Scientist: The target is a bacterial EndoU nuclease domain-containing protein from Lachnospiraceae, possibly just one domain of it. The site spans helix, strand and loop residues, and the binder is an antibody Fv.

Target sequence: MLETSYGKSTLNSLKNTENFTDSAIEHIFEGQVNARGKAVGYHYKGIEGTSGNVIPGTESSVNNIGVYKAQVEVNGIPKTANGGFSTFYSKNLSPQQVVDAINEAYSNCELKLGTRNTYQGVANNGMKIDMFLDQSGKIISAFPEE

Starting Fv: VH: EVQLVQSGAEVKKPGASVKVSCKASGYTFTVFNLYWVRQAPGQGLEWIGEIDPENGKTNFNEKFKSRATLTVDTSTSTAYLELSSLRSEDTAVYYCARAGKDPYWGQGTLVTVSS VL: DIQMTQSPSSLSASVGDRVTITCKASQNIFRMVAWFQQKPGKAPKGLIRSANSLSSGVPSRFSGSGSGTDFTLTISSLQPEDFATYYCQQRYSNLKTFGQGTKVEIK

Co-folded model of the target and the binder:
């Protein structure tokens, strides 16, 4: 099975990103280190040269739509939230297909039951996507639910 | 094709309880929340509450919270609304509906509360 | 509670007319509004989610717009099957309130 790898410039050519904050693409596809020095984000493996990396040997098996989890680091800083884990979009999706799925979920998102500030929608393929939104309603982060 | 099929009409006396079922088919039951809406004769739509079938978590309109129970049976892909301490003003058509981009509605269940 | 106020409560229109229905939220709900169509004796049918996203199978003459507190459902050329009651609903908060409805009647 061939795994497709994408150059980092692919992120600059993504379409339909008007619902995303300026930094959301970086947050999702590369991860970030926030102002408190914490590693955050990184939900797609397949972009070359990202600040985010999967810690070897930590990938889970995939579910029926290809979603998995793995421990991550960003710029060498291990993520500490959620046991160090991020959930990942299927390796079979291109970066544009990930953006398209997020927009599909965004079109039907609602406050996730039992949370104060997490919104959840469902993409056309049935993938649940959890999102954090800014005060204008734009996507700060979007990650698949396992 | 997605279908939500509800149980039949009910006639109840004040103070009784009613349990309305909503059997889902044509999709993976646990992926979408189900919510319940009622409509009194000649009136608009009133949201009652919702349930996440994957984990059983619920949320309610405060008006109904003390009298309404939402449950699911994932083995039969069926959701239930139970409403207790019925009053005449609870006479309405009760609908189940699926959340998501393409919302689907059950056919409705008339509950009549009369002495 | 977030109140959803529809205008008008009813309207009369002819086949081919452009119909506009508005819905105002009592607070900012961003784009988290849905629109439904209901014919007498029938369950409601979903038309639009997230202010402007058409549900599958909904004719393109239906469109939605708005953000913040003010939202609009537009039918660009009214057809005989469009005479119905229309509801908006906010889906931003836990209490997913409906507007009071707008009845569209034949002139």
């Amino acid at each position: 099975m061939l795994e497709t790898s994408y150059g980092k410039s692919t992120l600059n050519s993504l379409k339909n990103t008007e619902n995303f904050t300026d930094s959301a693409i970086e947050h999702i596809f590369e991860g970030q280190v926030n102002a408190r020095g914490k590693a955050v984000g990184y939900h797609y493996k397949g972009i070359e040269g990202t600040s985010g990396n999967v810690i070897p040997g930590t990938e889970s098996s995939v579910n029926n739509i290809g979603v998995y989890k793995a421990q991550v680091e960003v710029n060498g800083i291990p993520k500490t939230a959620n046991g160090g884990f991020s959930t990942f979009y299927s390796k079979n999706l291109s970066p544009q297909q990930v953006v398209d799925a997020i927009n599909e979920a965004y079109s039907n998102c609602e406050l996730k039951l039992g949370t104060r500030n997490t919104y959840q929608g469902v993409a056309n393929n049935g993938m649940k996507i959890d999102m954090f939104l800014d005060q204008s309603g734009k996507i700060i982060s979007a990650f698949p639910e396992e | 094709e997605v279908q939500l099929v509800q149980s039949g009409a009910e006639v109840k006396k004040p103070g009784a309880s009613v349990k309305v079922s909503c059997k889902a088919s044509g999709y993976t039951f646990t992926v979408f929340n189900l919510y319940w809406v009622r409509q009194a004769p000649g009136q608009g739509l009133e949201w009652i509450g919702e349930i996440d079938p994957e984990n059983g978590k619920t949320n309610f309109n405060e008006k109904f919270k003390s009298r309404a129970t939402l449950t699911v049976d994932t083995s039969t892909s069926t959701a239930y609304l139970e409403l207790s301490s019925l009053r005449s003003e609870d006479t309405a058509v009760y609908y189940c509906a699926r959340a998501g981009k393409d919302p689907y509605w059950g056919q409705g269940t008339l509950v009549t509360v009369s002495s | 509670d977030i109140q959803m106020t529809q205008s008008p409560s009813s309207l009369s229109a002819s086949v081919g007319d452009r119909v506009t229905i508005t819905c105002k939220a009592s607070q900012n709900i961003f784009r988290m509004v849905a629109w439904f169509q209901q014919k007498p004796g029938k369950a409601p049918k979903g038309l639009i989610r997230s202010a402007n996203s058409l549900s599958s199978g909904v004719p393109s003459r239906f469109s939605g717009s708005g953000s913040g507190t003010d939202f609009t459902l537009t039918i660009s050329s009214l057809q005989p099957e469009d005479f119905a009651t229309y509801y908006c609903q906010q889906r931003y908060s836990n209490l997913k309130t409906f507007g009071q409805g707008t009845k569209v009647e034949i002139k």

Colleague: Every structure and binding effect here is computed by a predictive model, and none is measured. Numbering is sequential along each chain. Antibody residues carry HC or LC for heavy or light chain, and unprefixed residues are the target's. Each round is compared with the parent, the best design so far.

Scientist: The first replacement is LC F30L, in CDR-L1, where phenylalanine rests against Gln135, Ser136 and Gly137. What happens?

Colleague: Predicted affinity increases sharply, and this becomes the parent. Leucine keeps Gly137 and reaches Leu133, while LC Ser50 gains a hydrogen bond to the Tyr106 backbone and LC Arg49 leaves Asn108. The smaller, branched side chain probably fits better against hydrophobic Leu133.

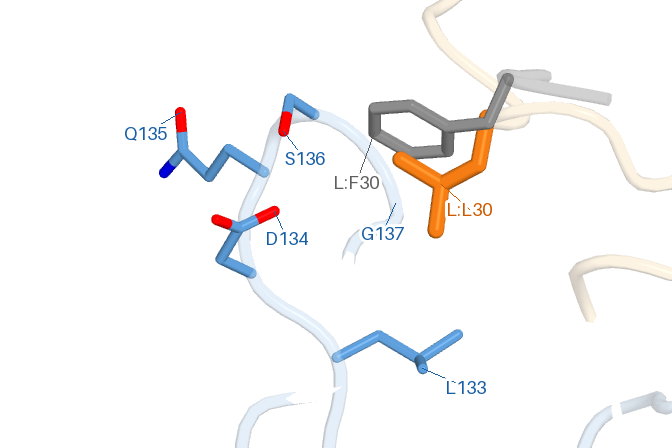
LC F30L beside Leu133 through Gly137, with the old side chain gray, the new one orange and target residues blue. These views use one predicted model apiece and draw its polar contacts as dashes; the discussion ignores those that don't recur across predictions.

Scientist: Nearby, LC Asn28 hydrogen-bonds to the Gln135 backbone. What does LC N28S do?

Colleague: The prediction hardly moves, so the parent stays. Serine finds no lasting contact, and LC Leu30 slips off Leu133. The asparagine's hydrogen bond seems dispensable.

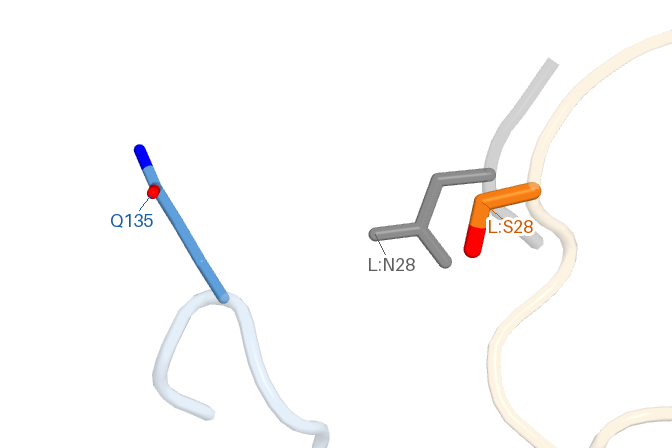
LC N28S with target Gln135.

Scientist: HC Glu50, in CDR-H2, touches Leu113 and sits near the similarly charged Glu110. How about HC E50L?

Colleague: It underperforms in silico. Leucine keeps Leu113 and removes the like-charge pairing, but LC Arg91 loses its packing against Glu110, and HC Lys101 loses Asn108. Glutamate may help position the basic side chains around it.

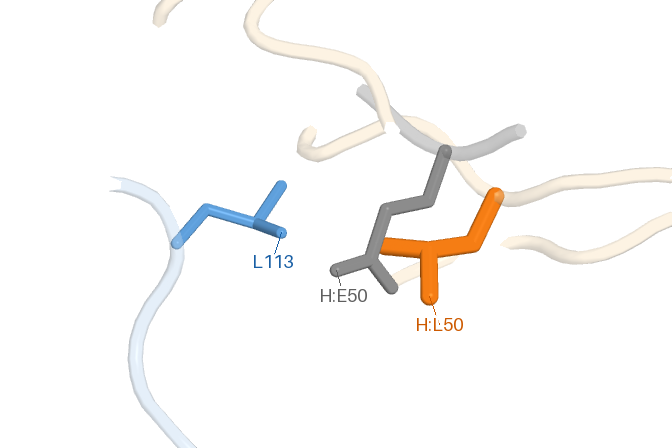
HC E50L with target Leu113.

Scientist: LC Y92F removes the hydroxyl from a CDR-L3 tyrosine lying against Tyr119. Does that matter?

Colleague: Predicted affinity is about the same, and tyrosine stays. Phenylalanine still meets Tyr119, suggesting that the ring supplies this contact with little help from the hydroxyl.

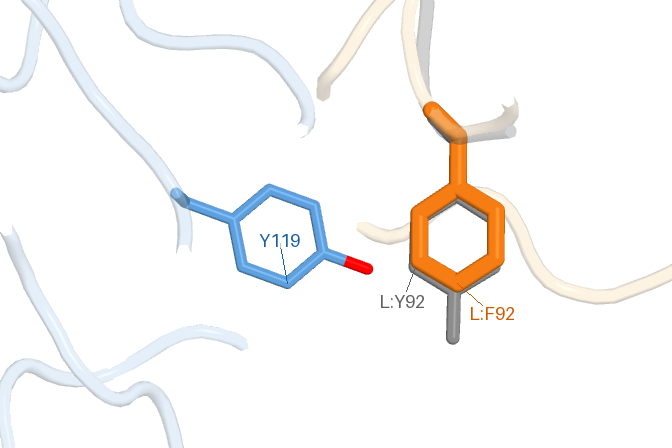
LC Y92F with target Tyr119.

Scientist: In the same loop, LC Lys96 leans on Glu110. What about LC K96H?

Colleague: That comes out behind in the prediction. Histidine scarcely reaches Glu110, and LC Leu30 loses Leu133. A long, positive side chain probably suits the acid better than a shorter, mostly neutral ring.

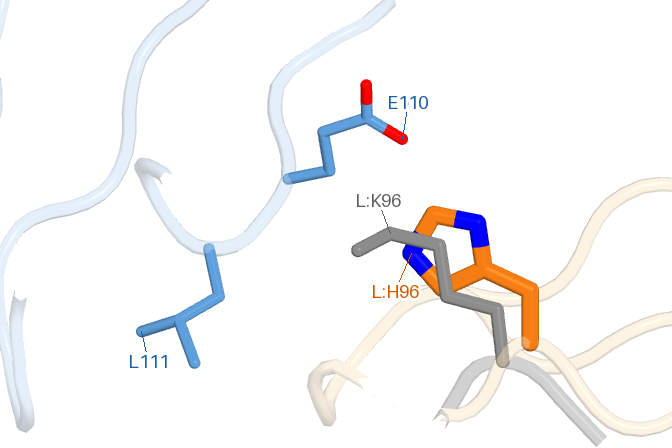
LC K96H with target Glu110 and Leu111.

Scientist: The next round combines HC F32L, HC N33E, HC A99G and LC R91N. HC Phe32 contacts Val122, HC Asn33 grazes Leu113, HC Ala99 grazes Glu110, and LC Arg91 forms a salt bridge with Glu110. The result?

Colleague: Predicted affinity decreases steeply. The antibody cannot be placed reliably, so its new contacts are unknown. Removing a positive partner of Glu110 while adding an acid could be responsible, but the four effects cannot be separated.

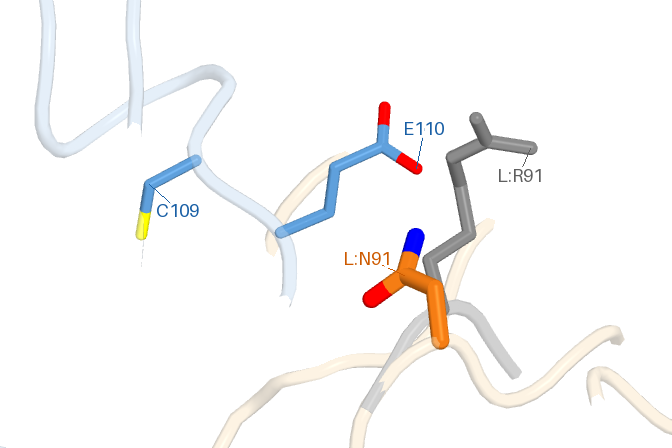
LC R91N with target Cys109 and Glu110.

Scientist: What does HC F32R do alone, replacing that CDR-H1 ring on Val122?

Colleague: It underperforms the parent in silico. Arginine still touches Val122, though HC Val31 loses Gly126. A charged group may be poorly accommodated beside this nonpolar spot.

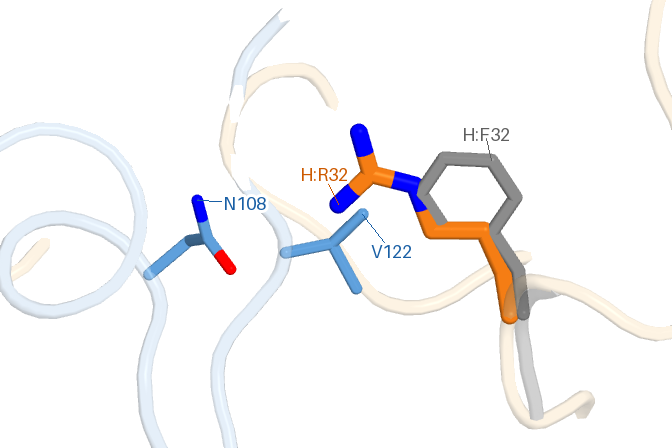
HC F32R with target Asn108 and Val122.

Scientist: Back in CDR-L1, LC Met32 sits against Tyr119. How does LC M32I fare?

Colleague: It comes out ahead in the prediction and is carried forward. Isoleucine holds Tyr119 and adds Cys109 and Glu110. New hydrogen bonds link LC Ser50 to the Asn108 backbone, and the LC Arg91 backbone to that of Leu111. A stiffer, branched hydrophobe plausibly seats the neighboring loops more snugly.

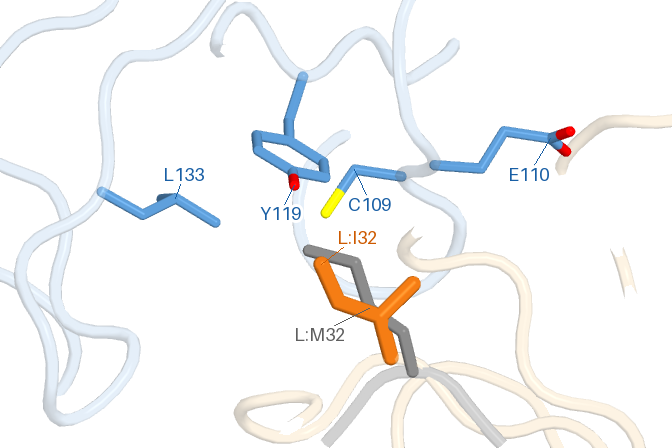
LC M32I with target Cys109, Glu110, Tyr119 and Leu133.

Scientist: HC Lys101, in CDR-H3, contacts Asn108. What follows from HC K101P?

Colleague: It is level with the parent in silico and is not kept. Proline also contacts Asn108, so the positive charge appears unnecessary here.

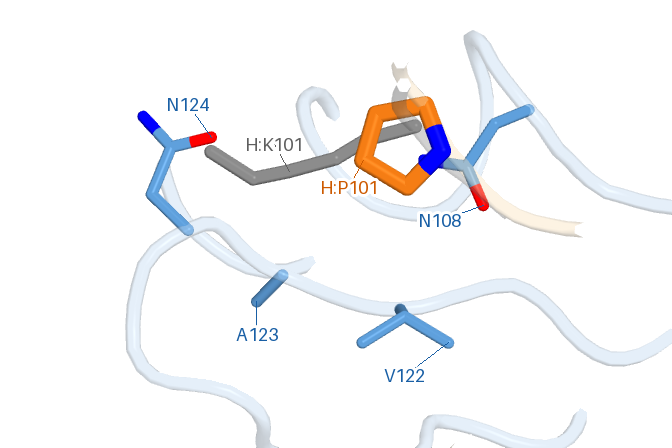
HC K101P with target Asn108 and Val122 through Asn124.

Scientist: And HC I51Y, at a CDR-H2 position that only brushes Leu113?

Colleague: Predicted affinity holds steady, and the parent stands. Tyrosine is just as marginal to Leu113, so its extra bulk apparently adds no useful surface.

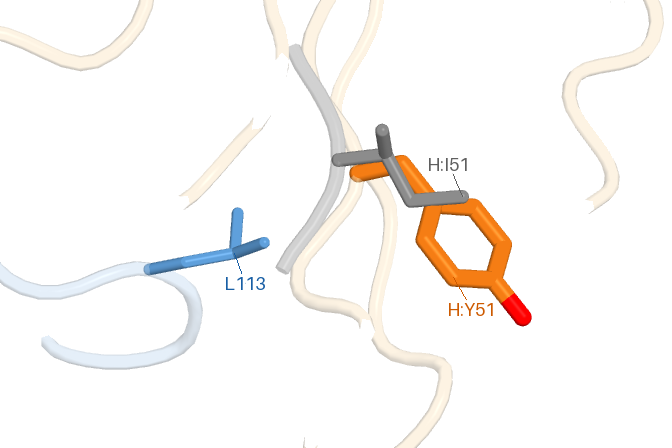
HC I51Y with target Leu113.

Scientist: Now take LC N28R, L30F, S50G and R91K together. LC Asn28 bonds to the Gln135 backbone, and LC Leu30 touches Leu133, Gln135 and Gly137. LC Ser50 bonds to the backbone of Tyr106, Ser107 and Asn108, while LC Arg91 engages Glu110 and Leu111.

Colleague: The set comes out behind in the prediction. LC Arg28 has no stable partner, LC Phe30 misses Leu133, and LC Gly50 makes only a backbone hydrogen bond with Ser107. LC Lys91 keeps both neighbors but lacks the salt bridge. Any of these losses could contribute, and the first round already favors leucine over phenylalanine.

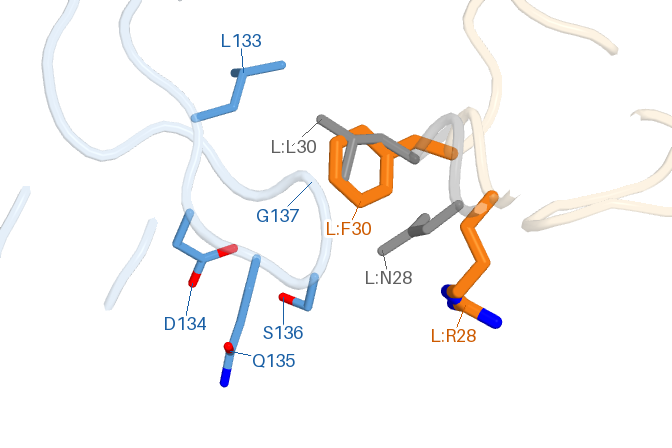
LC L30F and LC N28R with target Leu133 through Gly137.

Scientist: LC Ser53, in CDR-L2, is almost out of reach of Ser107. What about LC S53Q?

Colleague: It makes no real difference in silico, so serine stays. The longer glutamine reaches Ser107, but LC Ser50 loses its bond to Asn108 and HC Lys57 leaves Leu113. The gain and losses may cancel.

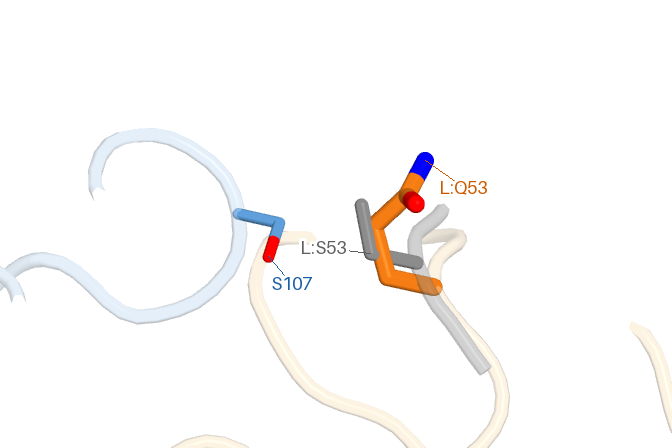
LC S53Q with target Ser107.

Scientist: Another round joins HC V31I, HC K57L, HC A99S and LC R31F. Beforehand, HC Val31 touches Val122 and Gly126, HC Lys57 touches Leu113, and HC Ala99 skims Glu110. LC Arg31 hydrogen-bonds to Asn19 and Tyr106. How does it compare?

Colleague: It outperforms the parent in silico, and all four replacements are carried forward. LC Phe31 nestles against Tyr106, Cys109, Leu133 and Gly137. HC Ile31 contacts Val122 and Lys128, HC Leu57 keeps Leu113, and HC Ser99 remains peripheral, while LC Ile32 loses Glu110. Covering a largely nonpolar patch with a ring is a plausible explanation, but no replacement is isolated here.

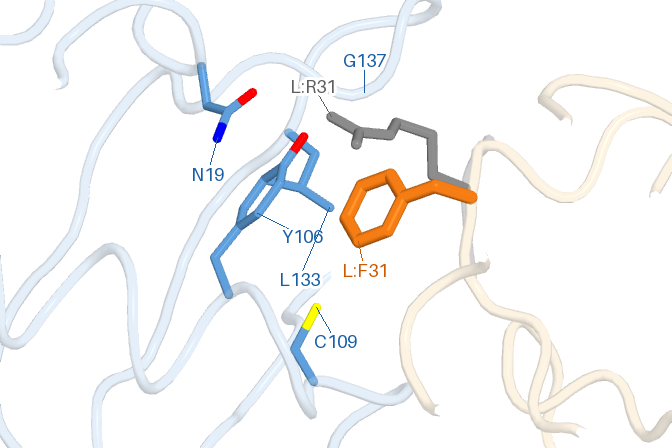
LC R31F with target Asn19, Tyr106, Cys109, Leu133 and Gly137.

Scientist: LC Ile32 now lies against Cys109 and Tyr119. What does LC I32N give?

Colleague: A large decrease in predicted affinity. Asparagine hydrogen-bonds to the Cys109 backbone but gives up the packing. LC Leu30 also loses Leu133 and Gln135, and LC Ser50 its bond to Tyr106. The side chains are similar in size, so hydrophobic character is probably what matters.

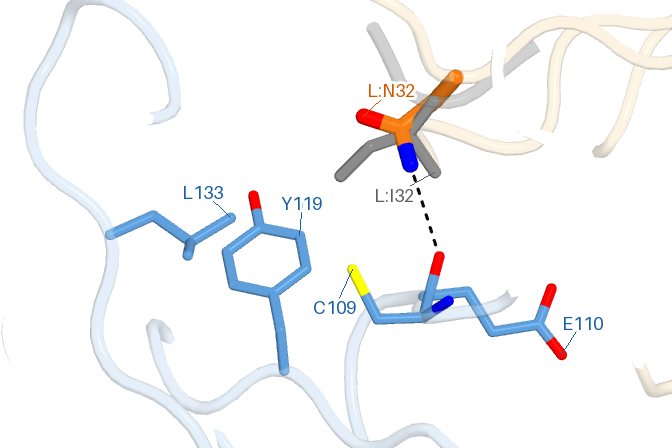
LC I32N with target Cys109, Glu110, Tyr119 and Leu133.

Scientist: Consider LC L30H, F31D, I32M and N94Y. The three CDR-L1 residues cover Tyr106, Cys109, Tyr119, Leu133, Gln135 and Gly137, while LC Asn94 in CDR-L3 hardly meets Leu111.

Colleague: This comes out far behind in the prediction. LC His30 sits on Ser136 and Gly137, LC Asp31 only grazes Tyr106, and LC Met32 retains just Tyr119. LC Tyr94 gains Leu111, Leu113 and hydrogen bonds to the Lys112 and Thr115 backbones, while LC Ser50 and LC Arg91 lose hydrogen bonds. The lost hydrophobic cover likely outweighs whatever the tyrosine offers, though the effects are entangled.

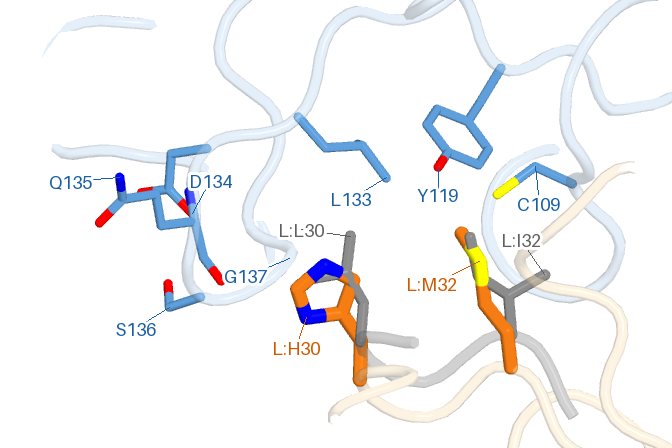
LC L30H and LC I32M with target Cys109, Tyr119 and Leu133 through Gly137.

Scientist: What about HC I51V with LC L30R, S53R and R91Y? HC Ile51 and LC Ser53 lie at the fringes of Leu113 and Ser107, respectively. LC Leu30 contacts Leu133, Gln135 and Gly137, and LC Arg91 holds Glu110 and the Leu111 backbone.

Colleague: It underperforms heavily in silico. No trustworthy arrangement of the complex emerges, so contacts cannot explain it. Placing a charge by Leu133 and removing the Glu110 salt bridge are both reasonable suspects.

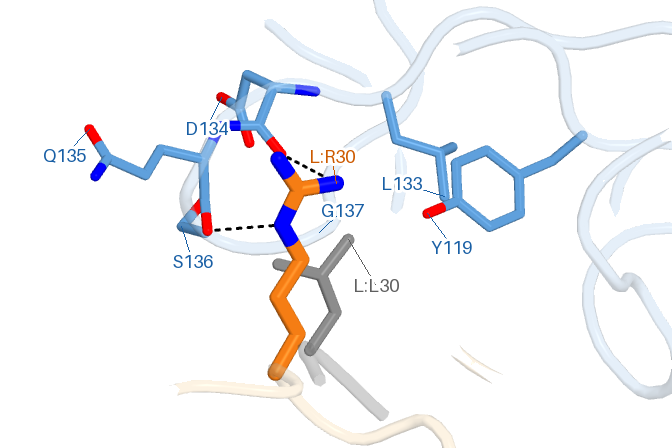
LC L30R with target Tyr119 and Leu133 through Gly137.

Scientist: HC F32T returns to the phenylalanine on Val122. How does threonine do?

Colleague: Predicted affinity is essentially unchanged, and the parent is retained. Threonine makes little contact with Val122, HC Ile31 loses Lys128, and HC Lys101 shifts from Asn108 to Asn124. The ring thus seems optional, and arginine's earlier setback more likely reflects its charge or length.

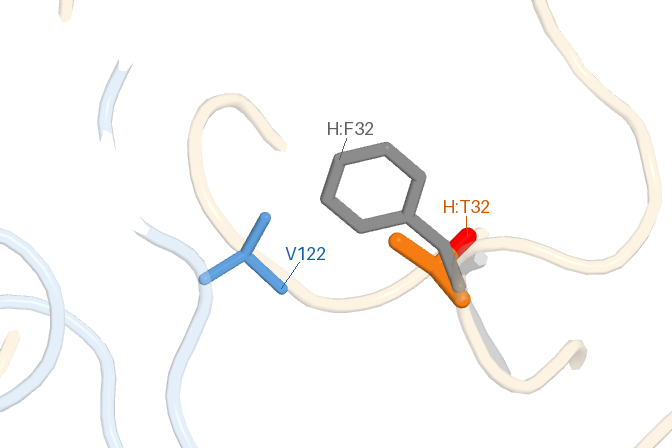
HC F32T with target Val122.

Scientist: Which design is best overall?

Colleague: The one carrying LC F30L, R31F and M32I with HC V31I, K57L and A99S. It comes out far ahead of the start in the prediction, and its interface is modelled with confidence.

Its sequence: VH: EVQLVQSGAEVKKPGASVKVSCKASGYTFTIFNLYWVRQAPGQGLEWIGEIDPENGLTNFNEKFKSRATLTVDTSTSTAYLELSSLRSEDTAVYYCARSGKDPYWGQGTLVTVSS VL: DIQMTQSPSSLSASVGDRVTITCKASQNILFIVAWFQQKPGKAPKGLIRSANSLSSGVPSRFSGSGSGTDFTLTISSLQPEDFATYYCQQRYSNLKTFGQGTKVEIK

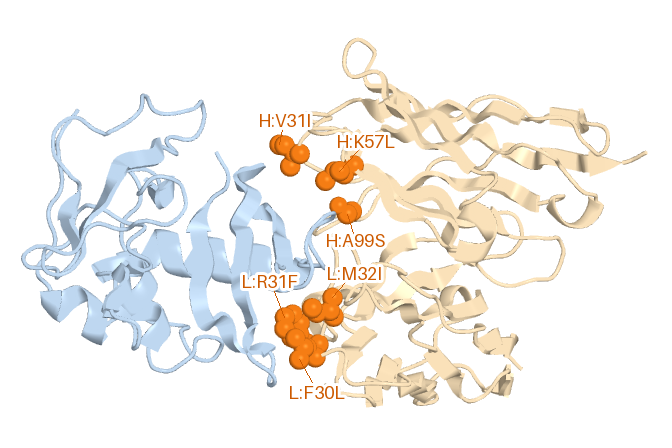
The whole final complex, with the target pale blue, the binder pale orange and side chains that differ from the start as orange spheres.

Scientist: So what does this target want from a binder?

Colleague: The predictions favor a hydrophobic CDR-L1 over Tyr106, Cys109, Tyr119 and Leu133. Branched aliphatic side chains, LC Leu30 and LC Ile32, each have support from a single replacement, while aromatic LC Phe31 is supported only as part of a group. Beside them, LC Ser50 hydrogen-bonds to the target's helix backbone, and either tyrosine or phenylalanine at LC 92 covers Tyr119.

They also favor long, positive partners for Glu110, namely LC Arg91 and LC Lys96. On the heavy chain, the best design sets nonpolar HC Ile31 against Val122 and HC Leu57 against Leu113, while HC Glu54 and the HC Thr30 backbone hold Lys128. LC 28, LC 53, HC 51 and HC 101 each tolerate a replacement without gaining from it.

The predictions argue against asparagine at LC 32, histidine at LC 96, arginine at HC 32, and trading HC Glu50 for leucine merely because it lies near another acid. Less directly, the combined rounds warn against replacing LC Arg91 or giving up the hydrophobic side chains at LC 30 and LC 31 for polar or charged ones.